The starting design is a 72-residue minibinder set against a GNAT-family acetyltransferase from Legionella. All structures and binding changes here come from computation, and none was measured in the lab.

Target sequence: MNSFFQEPLSGVYEVKQENLIFSSDKNKLDIAYLQEQLSSFYWAENISLPRLKRSLLQSLCYGLYEDTRQLGFARVVTDFSQEAMLCDVFIDRKHQNRGLGTFLINNVLESPITQDCFRWILLTKDAHLFYQKFGFAQSELAMLRLTEPNY

Starting design: MTEAERERAELVEIAQRAFRRIVDSIPNADEIDIEVEFIFHLPDGTLRVNIKKPKGGEPRIEEISFEPKPAN

Structure prediction before any mutation:
């Protein structure tokens, strides 16, 4: 048997500050809340539960929680070795202006789970200045191909 | 030092760096106490790193603990 393709062991990473919890534990995710929140964004409008489930299963997922209530989310599409794509980032609209977005992204980028990744990418319509604080910059290396999901 | 001990030492360094970024993002950090617990659920156990920055002071590690998983 070629052990080259044995799956690496995976771990959970959490950061607790006061009553805030940042966690990669998918069992903490509030799926109904995620579907509702993501359905309101232009890139995930009316996302179906089966599509959401596939995305969550195949991605590294982080939730942000306060007193067990989910307040935010980030999803990372990654090979855990080189590449990481930051997707579906949000903080609950009712909790904006508390520094929670910065807390979330700082912890995503410092997470040991993706410590080997050296290329992070994201797509954003209007949050360029926010992400620049974390070292993201526009690059002429990127090409984007869009298709419509049907059939 | 064993490979597992080396890996845990690296995680402590990650926690210290992550703590610094949290503190740097808080405008009035010098005026408050800041305490954060970093928790790494590893295949062989759980590593916890508790870091505190007292009001007007420098960050320091308050506790490092490792709870091994049962061997069965």
């Amino acid at each position: 048997m070629n052990s080259f393709f044995q799956e690496p062991l995976s771990g959970v990473y959490e950061v607790k500050q006061e009553n805030l919890i940042f966690s990669s534990d998918k069992n903490k995710l509030d799926i109904a809340y995620l579907q509702e929140q993501l359905s309101s964004f232009y890139w995930a409008e009316n996302i179906s539960l089966p599509r959401l489930k596939r995305s969550l299963l195949q991605s590294l997922c982080y939730g942000l929680y306060e007193d067990t209530r989910q307040l935010g989310f980030a999803r990372v599409v990654t090979d855990f070795s080189q590449e990481a794509m930051l997707c579906d980032v949000f903080i609950d609209r009712k909790h904006q202006n508390r520094g929670l977005g910065t807390f979330l992204i700082n912890n995503v980028l410092e997470s040991p789970i993706t410590q080997d990744c050296f290329r992070w990418i994201l797509l954003t319509k209007d949050a360029h200045l926010f992400y620049q604080k974390f070292g993201f910059a526009q690059s002429e290396l990127a090409m984007l191909r869009l298709t419509e999901p049907n059939y | 030092m064993t490979e597992a001990e080396r890996e845990r030492a690296e995680l402590v360094e990650i926690a210290q760096r992550a703590f610094r970024r949290i503190v740097d993002s808080i405008p009035n950090a010098d005026e408050i106490d800041i305490e954060v617990e970093f928790i790494f659920h590893l295949p062989d156990g759980t590593l916890r790193v508790n870091i505190k920055k007292p009001k007007g002071g420098e960050p320091r590690i308050e506790e490092i603990s490792f709870e091994p998983k049962p061997a069965n």

The binder's first strand pairs with a target strand, with backbone hydrogen bonds from binder Glu37, Ile39 and His41 to target Lys16, Glu14 and Val12, respectively. Binder Val36 rests on target Gln17, Phe38 on Val15, Phe40 on Tyr13 and Pro112, and the loop residue Pro43 on Leu9.

Alongside, the binder's first helix places Leu11 and Ile14 on target Pro112, Ala18 on Glu110, and Ile22 on Phe103. Binder Arg17 and Arg21 form salt bridges with Glu110, which lies in a target helix. Each round mutates the parent, meaning the best design so far, and every mutation is in the binder.

Does p.Ile22Leu/p.Glu35Ala/p.Pro43Ile strengthen or weaken the predicted complex?

Result: Weakens it greatly, leaving no reliable pose. In the parent, binder Ile22 meets target Phe103, Glu35 skims Lys16 through Glu18, and Pro43 sits on Leu9. Shifting the branch point at 22 or loosening the loop at 43 could spoil the fit, but the effects cannot be separated.

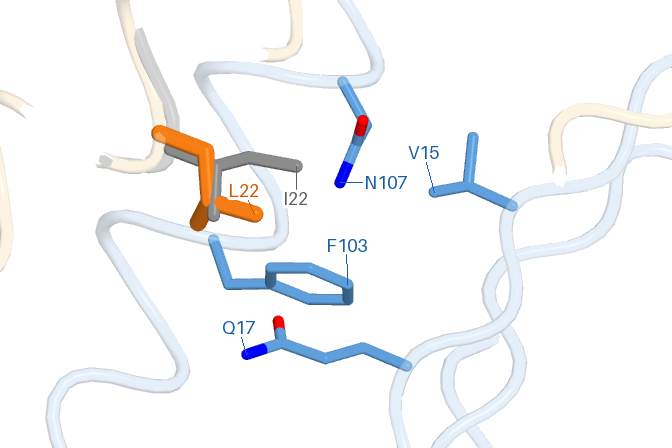
p.Ile22Leu laid onto the parent's pose near target Phe103 and Asn107, with the old side chain gray, the new one orange and target residues blue. Throughout, dashed lines are the polar contacts of just the one model drawn; the description keeps to bonds found in a majority of the models.

Is p.Phe38Leu/p.Ile39Val expected to be affinity-enhancing or affinity-reducing?

Result: Expected to be strongly reducing. Binder Phe38 covers target Val15, while Ile39 lies across Glu14 and Lys16. Both replacements are hydrophobic but smaller, and the variant finds no dependable placement, suggesting that the paired strand needs side-chain bulk as well as backbone bonds.

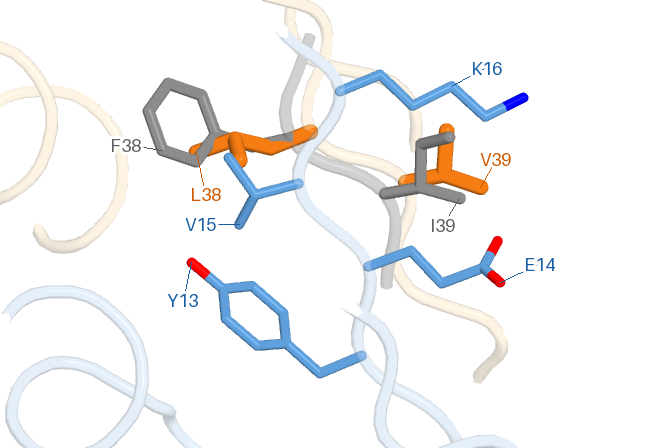
p.Phe38Leu/p.Ile39Val superimposed on the parent's pose beside target Tyr13 through Lys16.

Can I order p.Ala18Asn/p.Ser25Trp/p.Pro43Ile without worrying about losing binding?

Result: Yes, predicted binding holds about steady. Binder Asn18 hydrogen-bonds to target Tyr13 and the Glu110 backbone. Where binder Ser25 only grazed the target, Trp25 covers Thr102, Asn106, Lys133 and Phe134 and hydrogen-bonds to Asn106. However, binder Ile43 only brushes target Pro8 and Leu9, Leu11 leaves Pro112, and Arg17 loses Glu110. Gains and losses seem to cancel, and the parent stays.

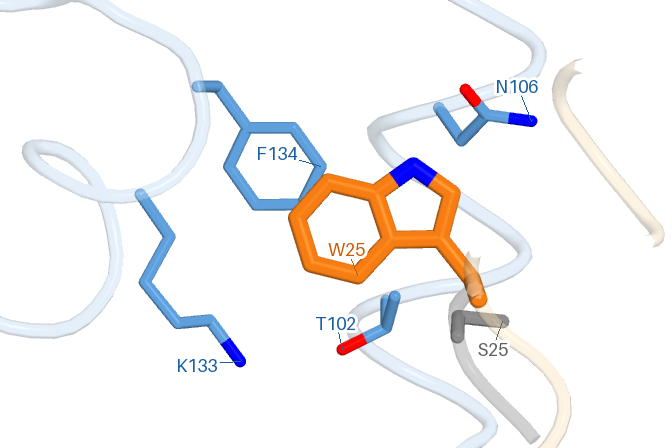
p.Ser25Trp with target Thr102, Asn106, Lys133 and Phe134.

Is p.Ala18His/p.Arg21Asn/p.His41Ile predicted to strengthen or weaken the complex?

Result: Weakens it sharply, with no credible pose. Binder Asn21 lacks the charge that paired arginine with target Glu110, and His18 adds a ring beside that glutamate. Binder Ile41 cannot make histidine's side-chain hydrogen bond to target Glu14. Any of these could contribute.

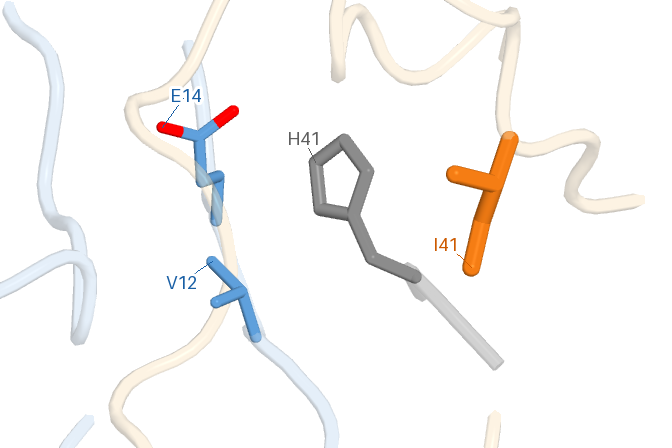
p.His41Ile overlaid on the parent's pose near target Val12 and Glu14.

Should we expect p.Ile14Lys/p.Arg21Gln/p.Phe40Val to enhance or reduce affinity?

Result: Expected to reduce it heavily, and the binder's position becomes uncertain. Binder Ile14 and Phe40 share target Pro112, with Phe40 also reaching Tyr13. A charged lysine and a short valine probably cover this nonpolar patch poorly, while binder Gln21 cannot form a salt bridge with target Glu110.

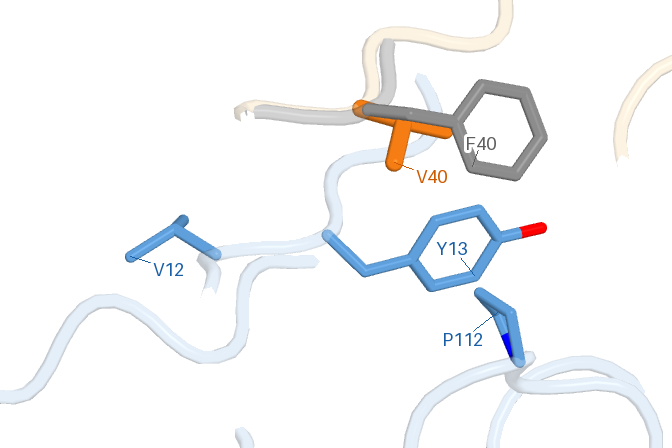
p.Phe40Val placed in the parent's pose by target Tyr13 and Pro112.

Can I order p.Glu35His/p.His41Tyr/p.Pro43Leu and expect to keep binding?

Result: No, predicted binding drops steeply, and no clear pose emerges. Binder Glu35 is peripheral in the parent, whereas His41 engages target Val12 and Glu14, and Pro43 meets Leu9. Since round 3 tolerates losing the proline, suspicion leans toward the bulky tyrosine, though it is not tested alone.

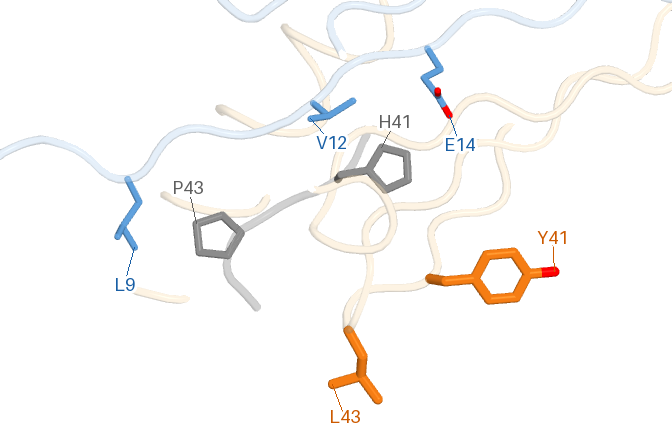
p.His41Tyr/p.Pro43Leu laid onto the parent's pose near target Leu9, Val12 and Glu14.

Does p.Ile14Lys/p.Ala18Tyr strengthen or weaken the modelled complex?

Result: Weakens it severely, with no trustworthy placement. Binder Lys14 again puts charge where isoleucine meets target Pro112. At binder position 18, which faces target Glu110, round 3 shows room for asparagine, but a tyrosine ring may be too much.

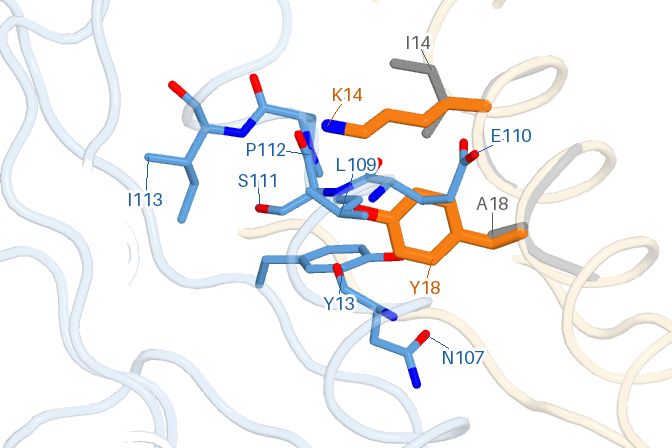
p.Ile14Lys/p.Ala18Tyr superimposed on the parent's pose near target Tyr13, Glu110 and Pro112.

Is p.Arg17Pro/p.Arg21Asn/p.Glu35Leu expected to be affinity-enhancing or affinity-reducing?

Result: Expected to be strongly reducing, and the pose is unresolved. Both binder arginines that pair with target Glu110 are gone, and proline can disrupt the helix that carries them. These seem likelier causes than the change at the binder's lightly engaged Glu35.

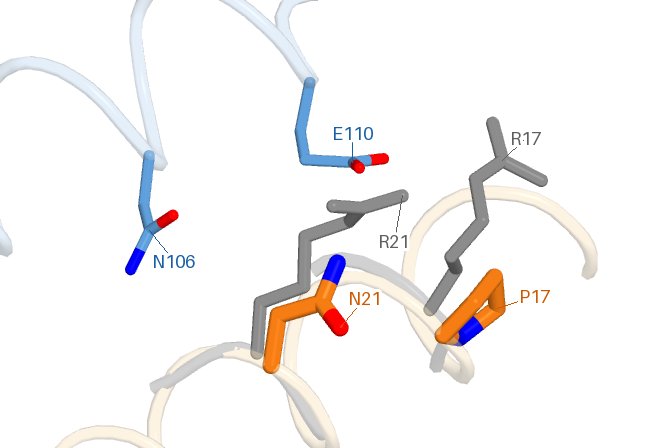
p.Arg17Pro/p.Arg21Asn overlaid on the parent's pose beside target Asn106 and Glu110.

Can I order p.Arg17Asn/p.Phe40Tyr without worrying about losing binding?

Result: No, a large loss is predicted, with no convincing pose. Binder Asn17 is short and neutral where arginine reaches target Glu110. Binder Tyr40 keeps the ring but brings a hydroxyl toward target Tyr13 and Pro112, where it may lack room or a partner.

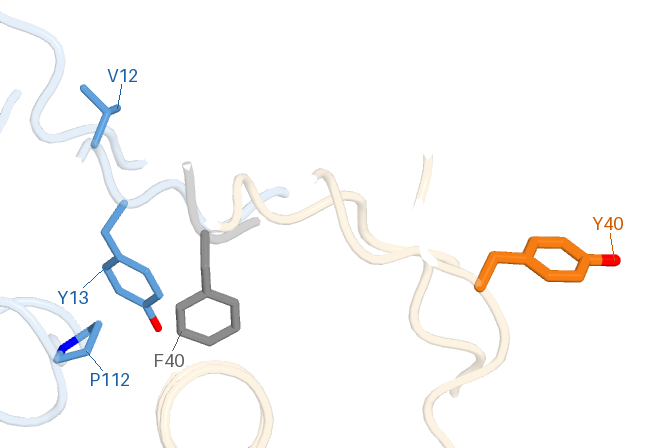
p.Phe40Tyr placed in the parent's pose near target Tyr13 and Pro112.

Does p.Leu11Asn/p.His41Arg strengthen or weaken the predicted complex?

Result: Strengthens it, and this variant becomes the parent. Binder Arg41 keeps the backbone bond and packing with target Val12, and replaces histidine's hydrogen bond to Glu14 with salt bridges to Glu14 and Asp25. Binder Asn11 only skims target Pro112, where leucine sat firmly. A long, positive side chain reaching an acidic patch plausibly explains the gain, though the mutations come together.

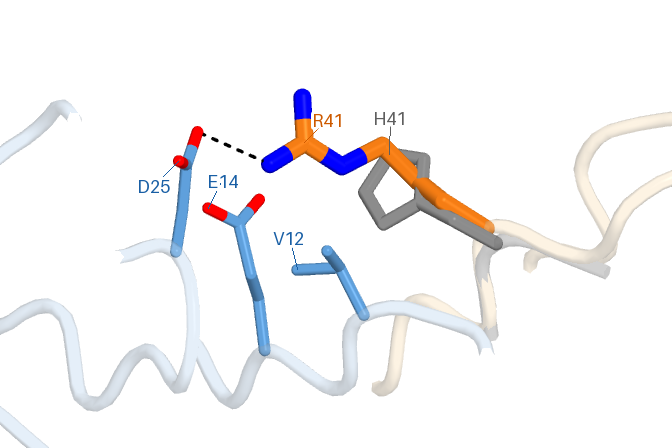
p.His41Arg with target Val12, Glu14 and Asp25.

Is p.Val36Ala/p.Ala71Pro expected to enhance or reduce affinity?

Result: Expected to do neither, so the parent is kept. Binder Ala36 still rests on target Gln17, suggesting that a small side chain is enough there. Binder position 71, in a loop near the chain's end, makes no lasting target contact as either residue.

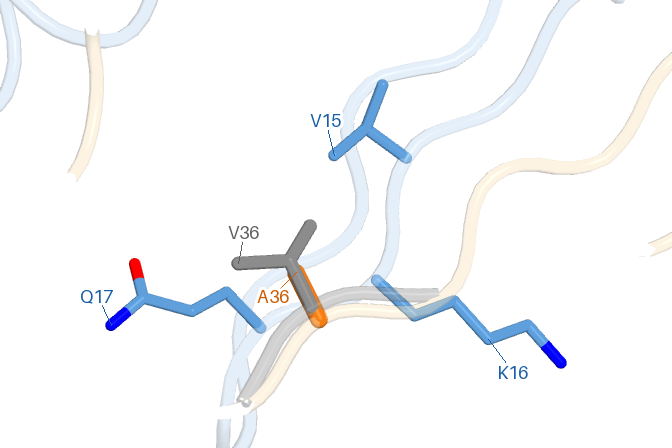
p.Val36Ala beside target Val15, Lys16 and Gln17.

Can I order p.Ser25Gln/p.Val36Tyr/p.Ile39Phe and expect to keep binding?

Result: No, predicted binding falls a long way. Binder Tyr36 spreads from target Gln17 onto Val15 and Phe103, while binder Ile22 loses Phe103, perhaps crowded out. Binder Phe39 keeps its backbone bond and packing with target Glu14 but loses Lys16. Binder Gln25, like serine, makes only glancing contact. The tyrosine's extra reach does not appear to repay the losses.

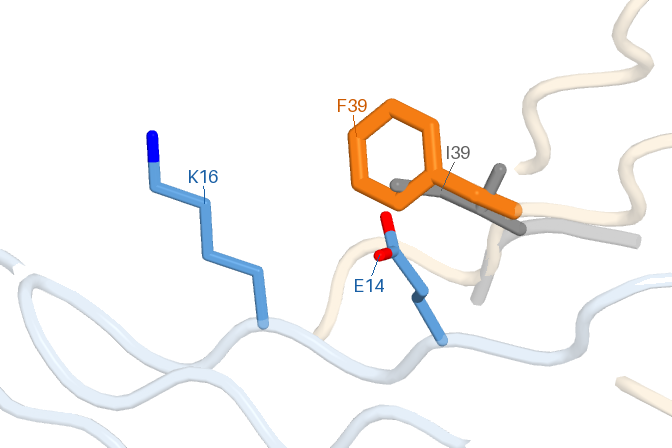
p.Ile39Phe with target Glu14 and Lys16.

Is p.Glu7Arg/p.Ile26Thr/p.Leu42Asp predicted to strengthen or weaken the complex?

Result: Strengthens it, and these mutations join Asn11 and Arg41 in the new parent. Binder helix position 7 has no stable target contact before or after. In the binder's loop, Thr26 gives up isoleucine's faint touch on target Gln17, while on its strand, Asp42 just begins to brush Gly11. These contacts do not explain the gain.

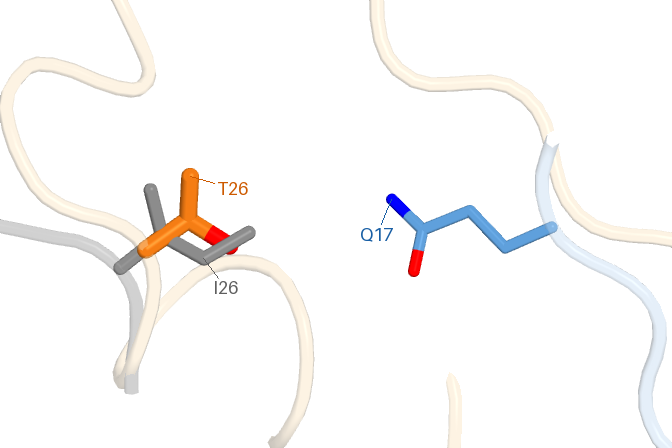
p.Ile26Thr near target Gln17.

Is p.Asn11Ser/p.Arg17Trp/p.Arg41Tyr expected to be affinity-enhancing or affinity-reducing?

Result: Expected to be strongly reducing, with no reliable pose. Neutral rings replace the charges that link binder Arg17 to target Glu110 and binder Arg41 to target Glu14 and Asp25. That probably matters more than shortening binder Asn11, which hardly meets target Pro112.

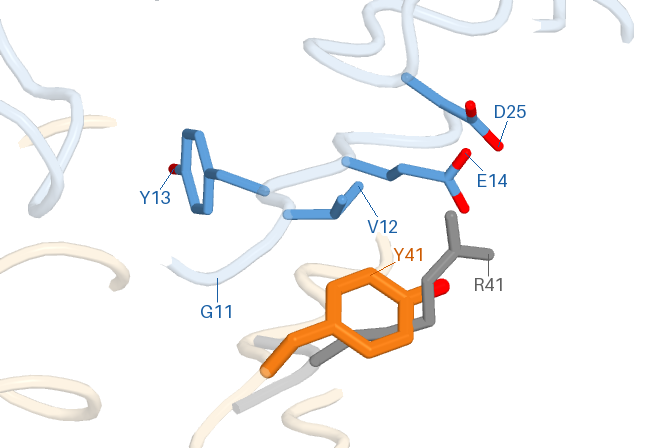
p.Arg41Tyr laid onto the parent's pose near target Val12, Glu14 and Asp25.

Can I order p.Glu10Gln/p.Glu37Gln/p.Arg41Lys without worrying about losing binding?

Result: Yes, binding is predicted to hold, though the parent is not replaced. Binder Lys41 retains the contacts with target Val12 and the salt bridge to Glu14, but not the one to Asp25, which thus seems dispensable here. Binder Gln37 preserves the backbone bond to target Lys16, and Gln10 gives up only a slight touch on Gln115.

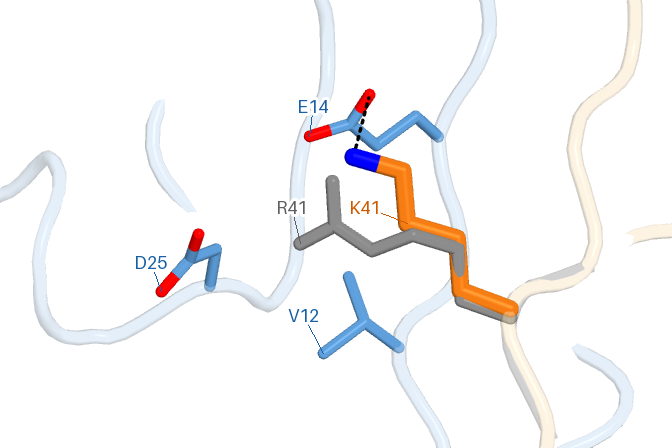
p.Arg41Lys with target Val12, Glu14 and Asp25.

Does p.Glu37Ile/p.Ile39Ala strengthen or weaken the modelled complex?

Result: Weakens it greatly, leaving the placement uncertain. Binder Ala39 has little side chain to lay across target Glu14 and Lys16, and Ile37 replaces a long polar residue opposite Lys16. Both could in principle still make backbone bonds, which again suggests that those alone are insufficient.

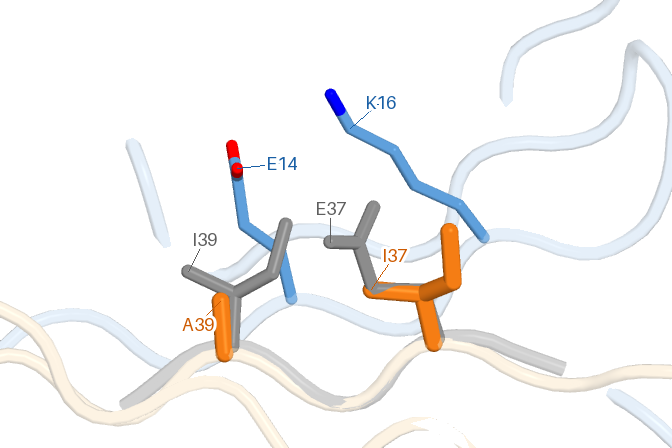
p.Glu37Ile/p.Ile39Ala superimposed on the parent's pose by target Glu14 and Lys16.

Should we expect p.Glu37Trp/p.Asp42Gln to enhance or reduce affinity?

Result: Expected to reduce it sharply, with no dependable pose. Binder Trp37 puts a bulky ring opposite target Lys16, where glutamate and glutamine are tolerated. Binder Gln42 removes the charge from a residue that only grazes target Gly11. Either could be responsible.

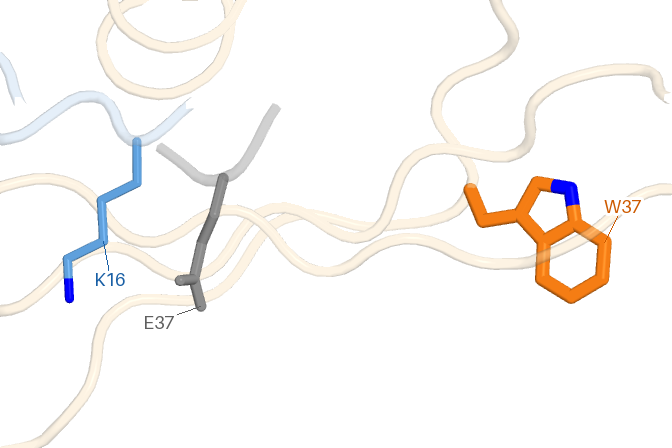
p.Glu37Trp overlaid on the parent's pose beside target Lys16.

Can I order p.Arg21Lys/p.Asp42Gln and expect to keep binding?

Result: No, a steep drop is predicted, and no clear pose remains. In this parent, binder Arg21 lies against target Asn106 and Glu110 and forms a salt bridge with the latter. Lysine keeps the charge but lacks arginine's flat, hydrogen-bonding tip. However, binder Gln42 features in the previous round's loss too, so the lysine cannot be singled out.

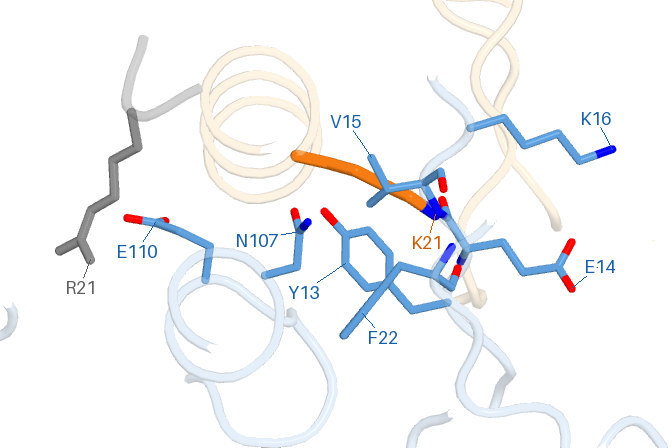
p.Arg21Lys placed in the parent's pose with target Asn107, Glu110 and Tyr13 through Lys16.

Does p.Arg17Glu/p.Glu37Asp strengthen or weaken the predicted complex?

Result: Weakens it severely, with no credible placement. Binder Glu17 presents a negative charge to target Glu110, probably turning attraction into repulsion. Binder Asp37 is shorter than glutamate and less suited to a strand, which may also disturb pairing with target Lys16.

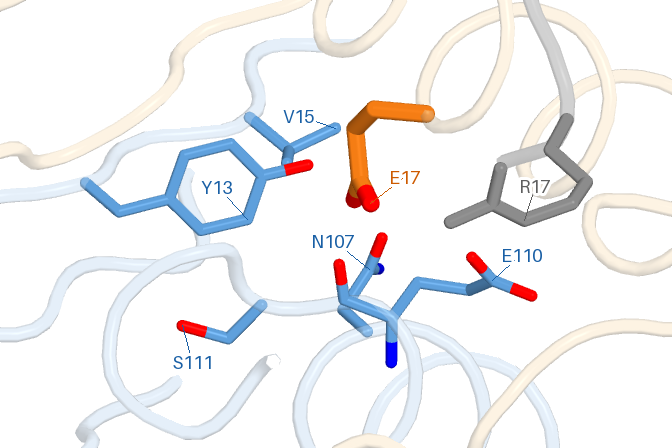
p.Arg17Glu laid onto the parent's pose near target Asn107 and Glu110.

The best design overall comes from round 13 and carries p.Glu7Arg/p.Leu11Asn/p.Ile26Thr/p.His41Arg/p.Leu42Asp. It is predicted to bind better than the start, with a confidently modelled interface.

Final design: MTEAERRRAENVEIAQRAFRRIVDSTPNADEIDIEVEFIFRDPDGTLRVNIKKPKGGEPRIEEISFEPKPAN

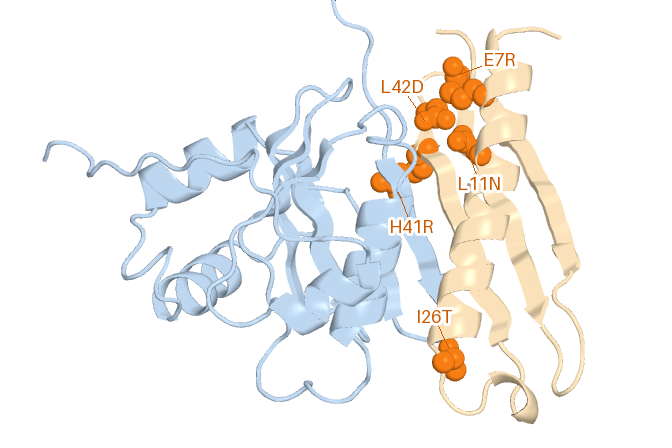
The whole final complex, with the target pale blue, the binder pale orange and the side chains that differ from the start as orange spheres.

For this target, the predictions favor a binder strand whose positions 37, 39 and 41 pair with target Lys16, Glu14 and Val12. They favor glutamate or glutamine at 37, isoleucine at 39, and a long positive residue, arginine or lysine, at 41 to meet target Glu14. Nonpolar cover comes from binder Phe38 on target Val15, Phe40 on Tyr13 and Pro112, Ile14 on Pro112, and Ile22 on Phe103. On the binder helix, they favor arginines at 17 and 21 facing target Glu110, with a compact residue at 18. Binder position 11 need not be hydrophobic, 36 can be small, and Asp42 is worth keeping although its role is unexplained.

The predictions disfavor replacing either helix arginine, putting lysine at binder position 14, shrinking the hydrophobic residues at 38 to 40, and introducing bulky rings at 18, 36, 37, 39 or 41. Because every round combines mutations, these preferences are inferred from groups of changes and are not established for any single residue.